Q: Which surface of the target, a thioredoxin from Lachnospiraceae, does this 89-residue minibinder cover?

Target: MSVMKVTNSNYTQEVLESNVPVLIDFFADWCMPCKMFAPIVDEVAAAHEGKVKVVKINIDDDPELAQEYRVMSIPTLKLVDAKEVKGTNVGAMSKAELESWLLGHGVQL

Starting binder: LEEALRELAEEIAEELNVKLRLYQPGPRDLGGRKYYVYEFVAFDENDEELLSVVYLFEADDENFEERLEEAKEELKEALKERKRRRRRQ

Predicted starting complex, target first:
Amino acid sequence: MSVMKVTNSNYTQEVLESNVPVLIDFFADWCMPCKMFAPIVDEVAAAHEGKVKVVKINIDDDPELAQEYRVMSIPTLKLVDAKEVKGTNVGAMSKAELESWLLGHGVQL
Amino acid sequence: LEEALRELAEEIAEELNVKLRLYQPGPRDLGGRKYYVYEFVAFDENDEELLSVVYLFEADDENFEERLEEAKEELKEALKERKRRRRRQ
Repeated sequence: MSVMKVTNSNYTQEVLESNVPVLIDFFADWCMPCKMFAPIVDEVAAAHEGKVKVVKINIDDDPELAQEYRVMSIPTLKLVDAKEVKGTNVGAMSKAELESWLLGHGVQL
Repeated sequence: LEEALRELAEEIAEELNVKLRLYQPGPRDLGGRKYYVYEFVAFDENDEELLSVVYLFEADDENFEERLEEAKEELKEALKERKRRRRRQ
């Protein structure tokens, strides 16, 4: 299952009102490291459905959301739980690194 | 802008003993604002990639020096963490 795209129109429902932690992948279509990271994010999302909700935000489509999270580089992951940012990761990671990072921030996998 | 970013890259490379390459794919318009975009690719001493990331700097940012310092600190911390992860594995 592909990662859901979030925009201003569904952000409150999909991120702020989520019953599980939300992992946000900030990206752009022209960003090569983002493109290389996307399949890894997809794998983690599929493997841990129900434990963490993985979404992506295109900074071209929603620069206001990127600014709100103070994203100055991509790809950047933000882990949001209880309406608070619990973690930030700059740059791409391997699948194992991403799973370890989530566990380190208290996400059950 | 480019000169400041090259100095930043050299400083980080020396401090952290990494190789940094800087690429400029060109400016982008995002939400009606113009951004200069720079891709950083870092390698460890074995020429293995540690990090690949793209930074965005608003073209008319009145606080450019502050943004540059923030980017420098963010990149340094990310690289330090990647080196720590590699040592643990």

A: It covers the target's active-site region, from Trp30 to Pro33, the loops around Ile59, Met72 and Gly91, and part of the helix carrying Glu97. The structures and binding outcomes discussed here are all computed from models of the complex, not measured.

Q: What does E39Q, in the binder's third strand, do?

A: Predicted binding stays about level. Glutamine rests against the target's Pro33 as glutamate does, suggesting that this contact needs no charge. The starting design remains the current lead.

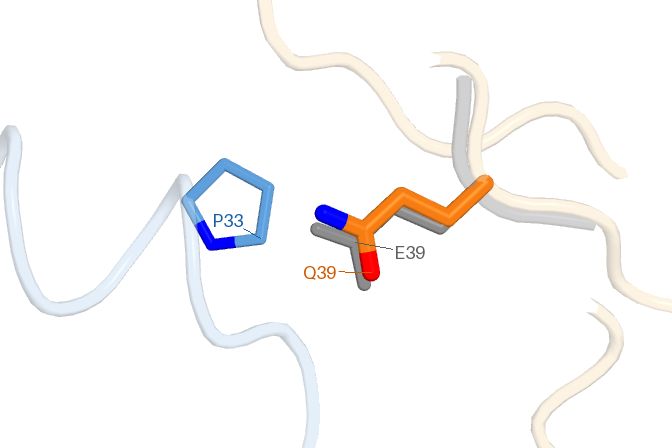
E39Q beside the target's Pro33, with the old side chain gray, the new one orange and target residues blue. Each close-up shows one of several predicted models, with close polar atoms joined by dashes; the text goes by what most predictions agree on, which may be fewer bonds.

Q: And R85F, in the second helix?

A: This design is a better predicted binder and becomes the current lead. Arg85 meets the target's Glu97, whereas phenylalanine lies across Ala96, Glu97 and Ser100, probably covering that helix better with its flat ring. The binder's Ser52 also gains a backbone hydrogen bond to the target's Ala92, and its Arg82 reaches the target's Asn89 and Met93, although its Leu51 leaves Gly91.

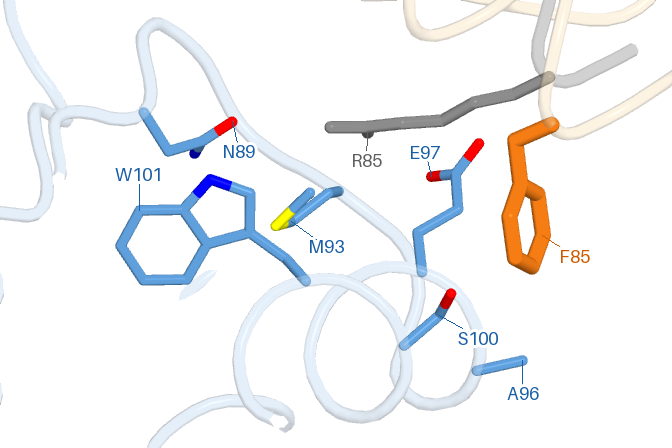
R85F with the target's Ala96, Glu97, Ser100 and nearby residues.

Q: With Phe85 in place, how does E74L fare in the same helix?

A: The modelled interaction gets weaker, so the mutation is dropped. The binder's Glu74 sits against the target's Met72 and Val90 and hydrogen-bonds to Ser73. Leucine cannot make that bond and only grazes the other two, so its nonpolar bulk apparently offers little in return.

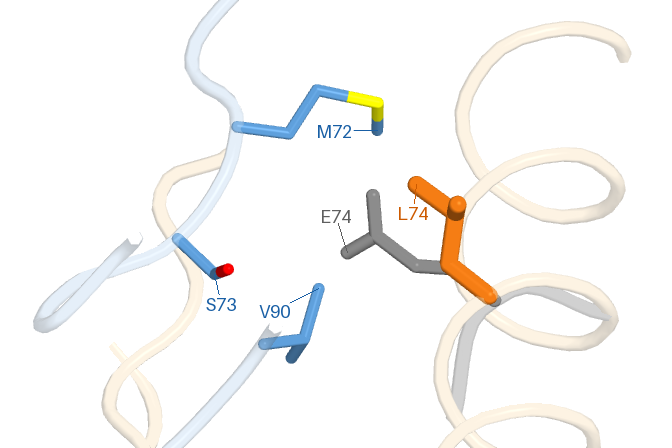
E74L with the target's Met72, Ser73 and Val90.

Q: What about R28K, in the second strand?

A: There is no clear predicted change, and Arg28 stays. Both long, positively charged side chains lie against the target's Trp30, and either seems to suit its aromatic ring.

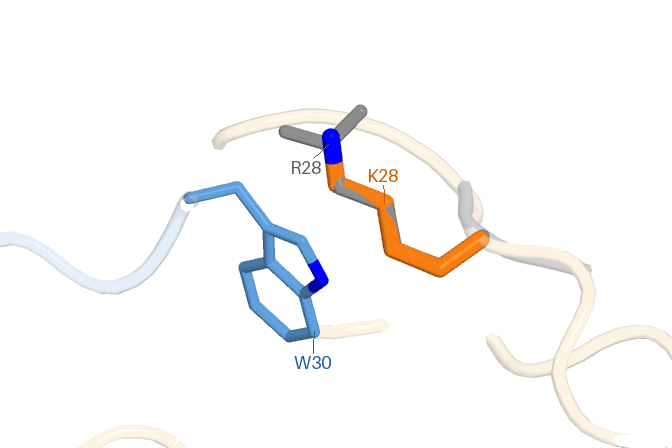
R28K next to the target's Trp30.

Q: What comes of V54Q, in the fourth strand?

A: By the model, it is about as likely to bind, and it is not kept. Glutamine loses valine's contact with the target's Trp30 but retains Cys31, Pro33 and the backbone hydrogen bond to Ile74, which may matter more than the side chain. The binder's Leu56 meanwhile trades the target's Ile59 for Ile74.

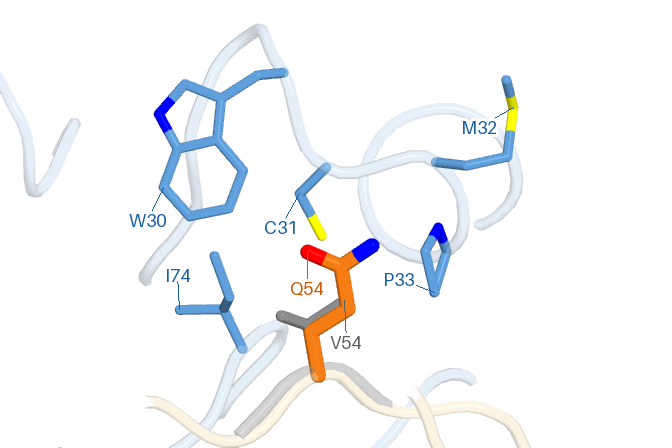
V54Q with the target's Trp30, Cys31, Met32, Pro33 and Ile74.

Q: How does L30M do, in the second strand?

A: It is a comparable predicted binder, so the current lead stands. The binder's Leu30 touches the target's Asp60, and flexible methionine reaches Ile59 as well. The binder's Leu51 also returns to the target's Gly91, but these additions bring no evident benefit.

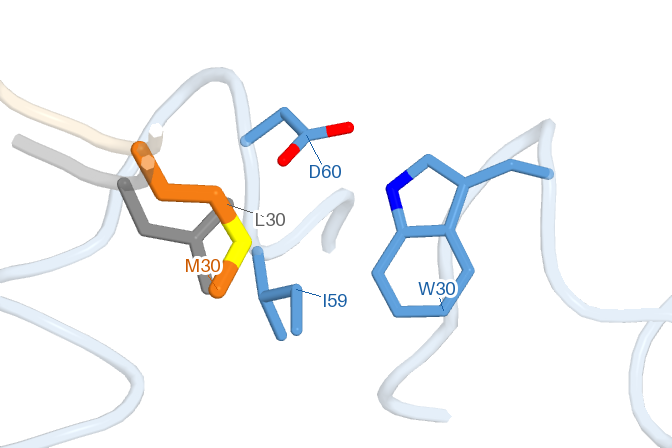
L30M with the target's Trp30, Ile59 and Asp60.

Q: What happens with R67I, in the second helix?

A: The modelled interaction holds steady, and the mutation is left out. Arginine and isoleucine both only brush the target's Met72, probably too lightly for their different chemistry to count.

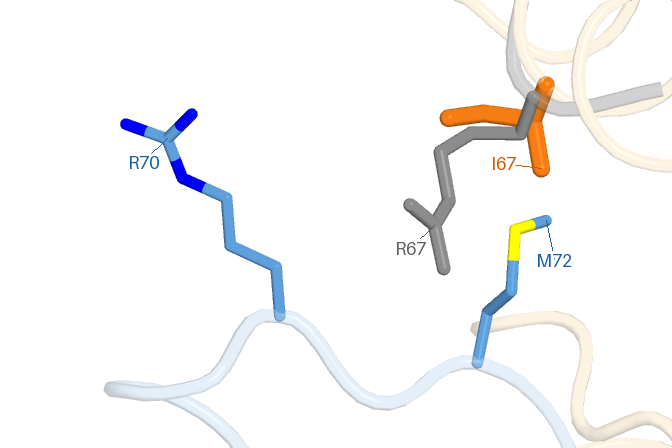
R67I near the target's Arg70 and Met72.

Q: What does E74S do?

A: Predicted binding is much the same, and the binder keeps Glu74. Serine loses the Ser73 hydrogen bond and Met72 contact on the target and hardly reaches Val90. However, the binder's Ala78 now meets the target's Val90, and its Leu51 meets Gly91, which may compensate. Losing the hydrogen bond therefore cannot by itself explain the leucine result.

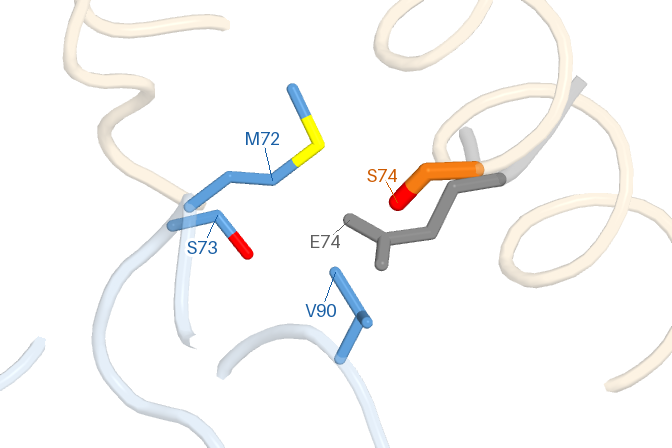
E74S with the target's Met72, Ser73 and Val90.

Q: And R82W, further along that helix?

A: It is a far poorer predicted binder and is discarded. Arg82 hydrogen-bonds to the target's Asn89 and the backbone of Val90, Gly91 and Ala92, and leans on Met93. Tryptophan lies against Ala92, Met93 and Glu97 without any of those bonds. The binder's Leu51 regains Gly91, but its Ser52 loses the bond to Ala92 and its Phe85 loses Ala96. The bulky ring seems both to remove a polar anchor and to unsettle its neighbors.

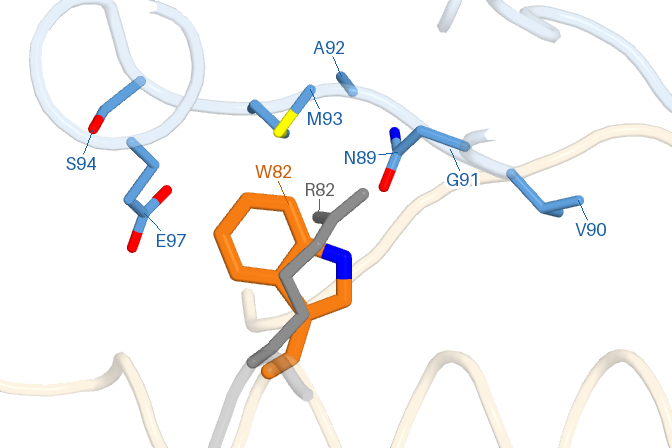
R82W with the target's Asn89 through Ser94, and Glu97.

Q: What about N17G, in a binder loop?

A: It brings neither a predicted gain nor a loss, and is not adopted. Neither asparagine nor glycine has any lasting contact with the target here.

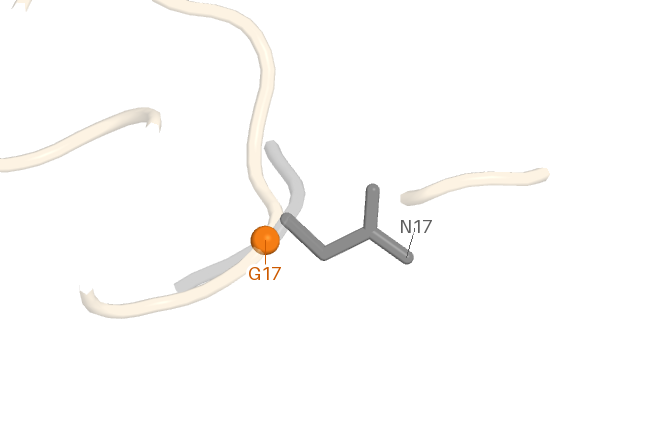
N17G, with no target residue close enough to be drawn.

Q: How does R67Q fare?

A: The design is about as likely to bind, by the model, so Arg67 stays. Glutamine, like arginine, merely skims the target's Met72. Charged, nonpolar and neutral polar residues all seem acceptable at this edge.

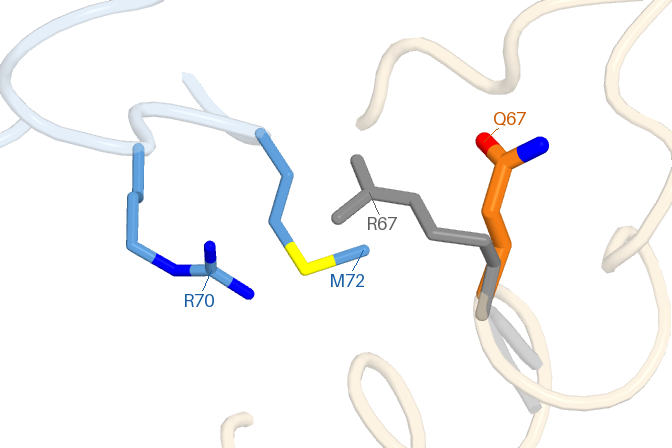
R67Q near the target's Arg70 and Met72.

Q: What comes of R82L?

A: It gives a predicted loss and is set aside. Leucine touches the target's Glu97 but gives up arginine's Met93 contact and hydrogen bonds from Asn89 through Ala92, while the binder's Leu51 regains Gly91. Since leucine and tryptophan both lose these bonds, the loop probably favors arginine's long reach and hydrogen-bond donors.

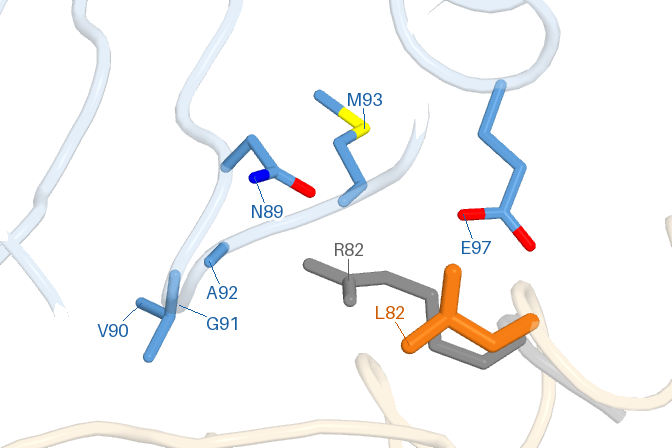
R82L with the target's Asn89 through Met93, and Glu97.

Q: And R88H, near the binder's C-terminus?

A: The modelled interaction is essentially unchanged, as is the current lead. Arginine only grazes the target's Ser100 and histidine makes no stable contact, so there is apparently little to lose.

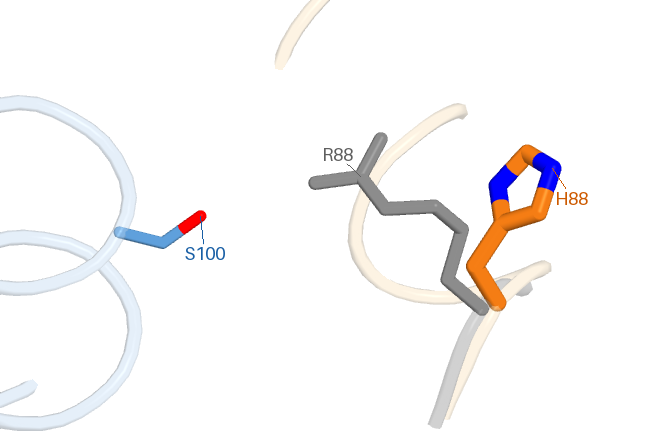
R88H near the target's Ser100.

Q: What does V54I do?

A: It is a similar predicted binder, and Val54 stays. Isoleucine keeps the contacts with the target's Trp30, Cys31 and Pro33 and the backbone bond to Ile74, and now also presses against Ile74. The extra carbon seems to fit without adding much.

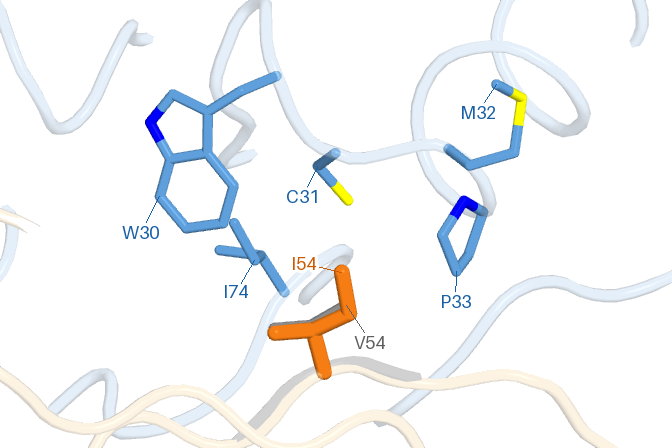
V54I with the target's Trp30, Cys31, Met32, Pro33 and Ile74.

Q: What about E70D, in the second helix?

A: Predicted binding hardly moves, and the binder keeps Glu70. The shorter aspartate has the same charge and still rests on the target's Met72, so length seems unimportant.

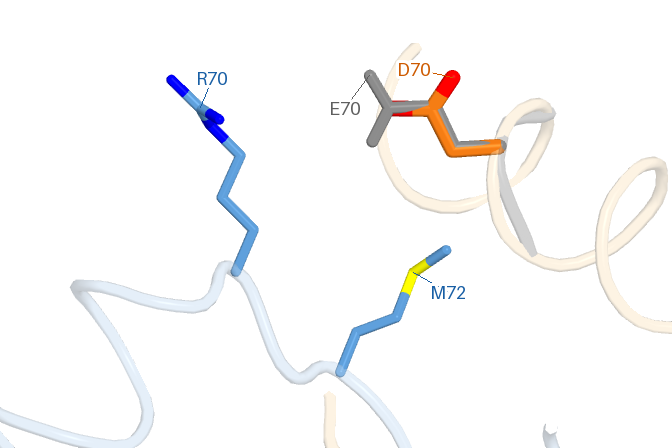
E70D with the target's Arg70 and Met72.

Q: How does L30I fare?

A: By the model, it is more likely to bind, and it becomes the current lead. The binder's residue 30 moves from the target's charged Asp60 to nonpolar Ile59, which the binder's Leu56 releases. Methionine also reaches Ile59 without a gain, so that contact alone is no explanation. Leaving Asp60 may help, as may isoleucine's branched shape, which suits strands.

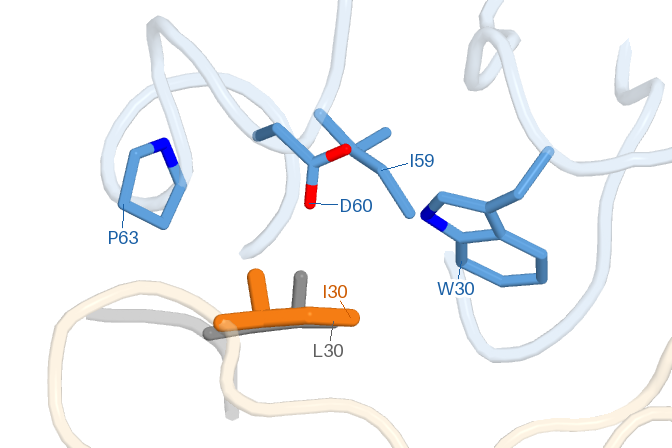
L30I with the target's Trp30, Ile59, Asp60 and Pro63.

Q: With Ile30 in place, what does V37A do in the third strand?

A: The modelled interaction is about as strong, and Val37 is retained. Alanine still touches the target's Trp30, so a small side chain appears sufficient.

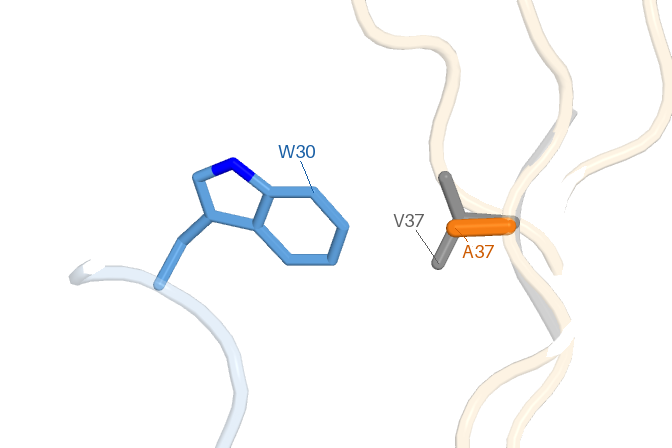
V37A next to the target's Trp30.

Q: Which design is best overall?

A: The one carrying L30I+R85F, a far better predicted binder than the start. Its interface is modelled with confidence and also includes a salt bridge from the binder's Arg86 to the target's Glu97.

Final binder: LEEALRELAEEIAEELNVKLRLYQPGPRDIGGRKYYVYEFVAFDENDEELLSVVYLFEADDENFEERLEEAKEELKEALKERKRFRRRQ

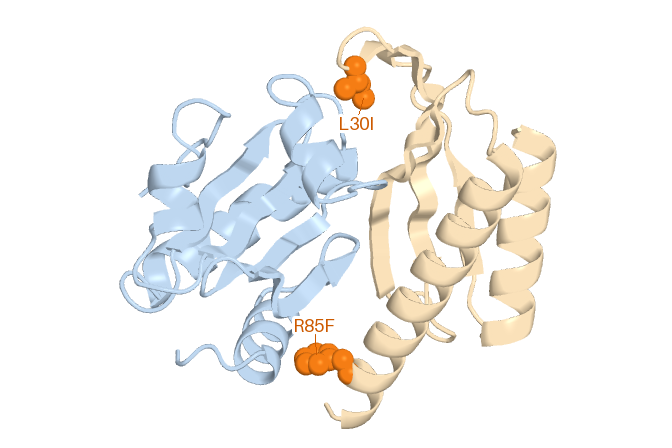
The whole final complex, with the target pale blue, the binder pale orange and the mutated Ile30 and Phe85 side chains as orange spheres.

Q: What does this target want from a binder?

A: The predictions favor a strand that lies along the target's loops, with backbone hydrogen bonds from the binder's Ser52, Val54 and Leu56 to the target's Ala92, Ile74 and Met72, respectively. From the binder's helix, they favor arginine at 82, bonding to the target's Asn89 through Ala92, and phenylalanine at 85, covering Ala96, Glu97 and Ser100. At binder position 30, beside the target's Ile59, isoleucine is preferred to leucine or methionine.

Binder positions 28, 37, 39, 54 and 70 touch the target but tolerate the substitutions tried, while 17, 67 and 88 appear peripheral. Position 74 accepts glutamate or serine, both polar. The predictions argue against leucine there, and against leucine or especially tryptophan at 82, where nonpolar contact does not appear to replace arginine's hydrogen bonds.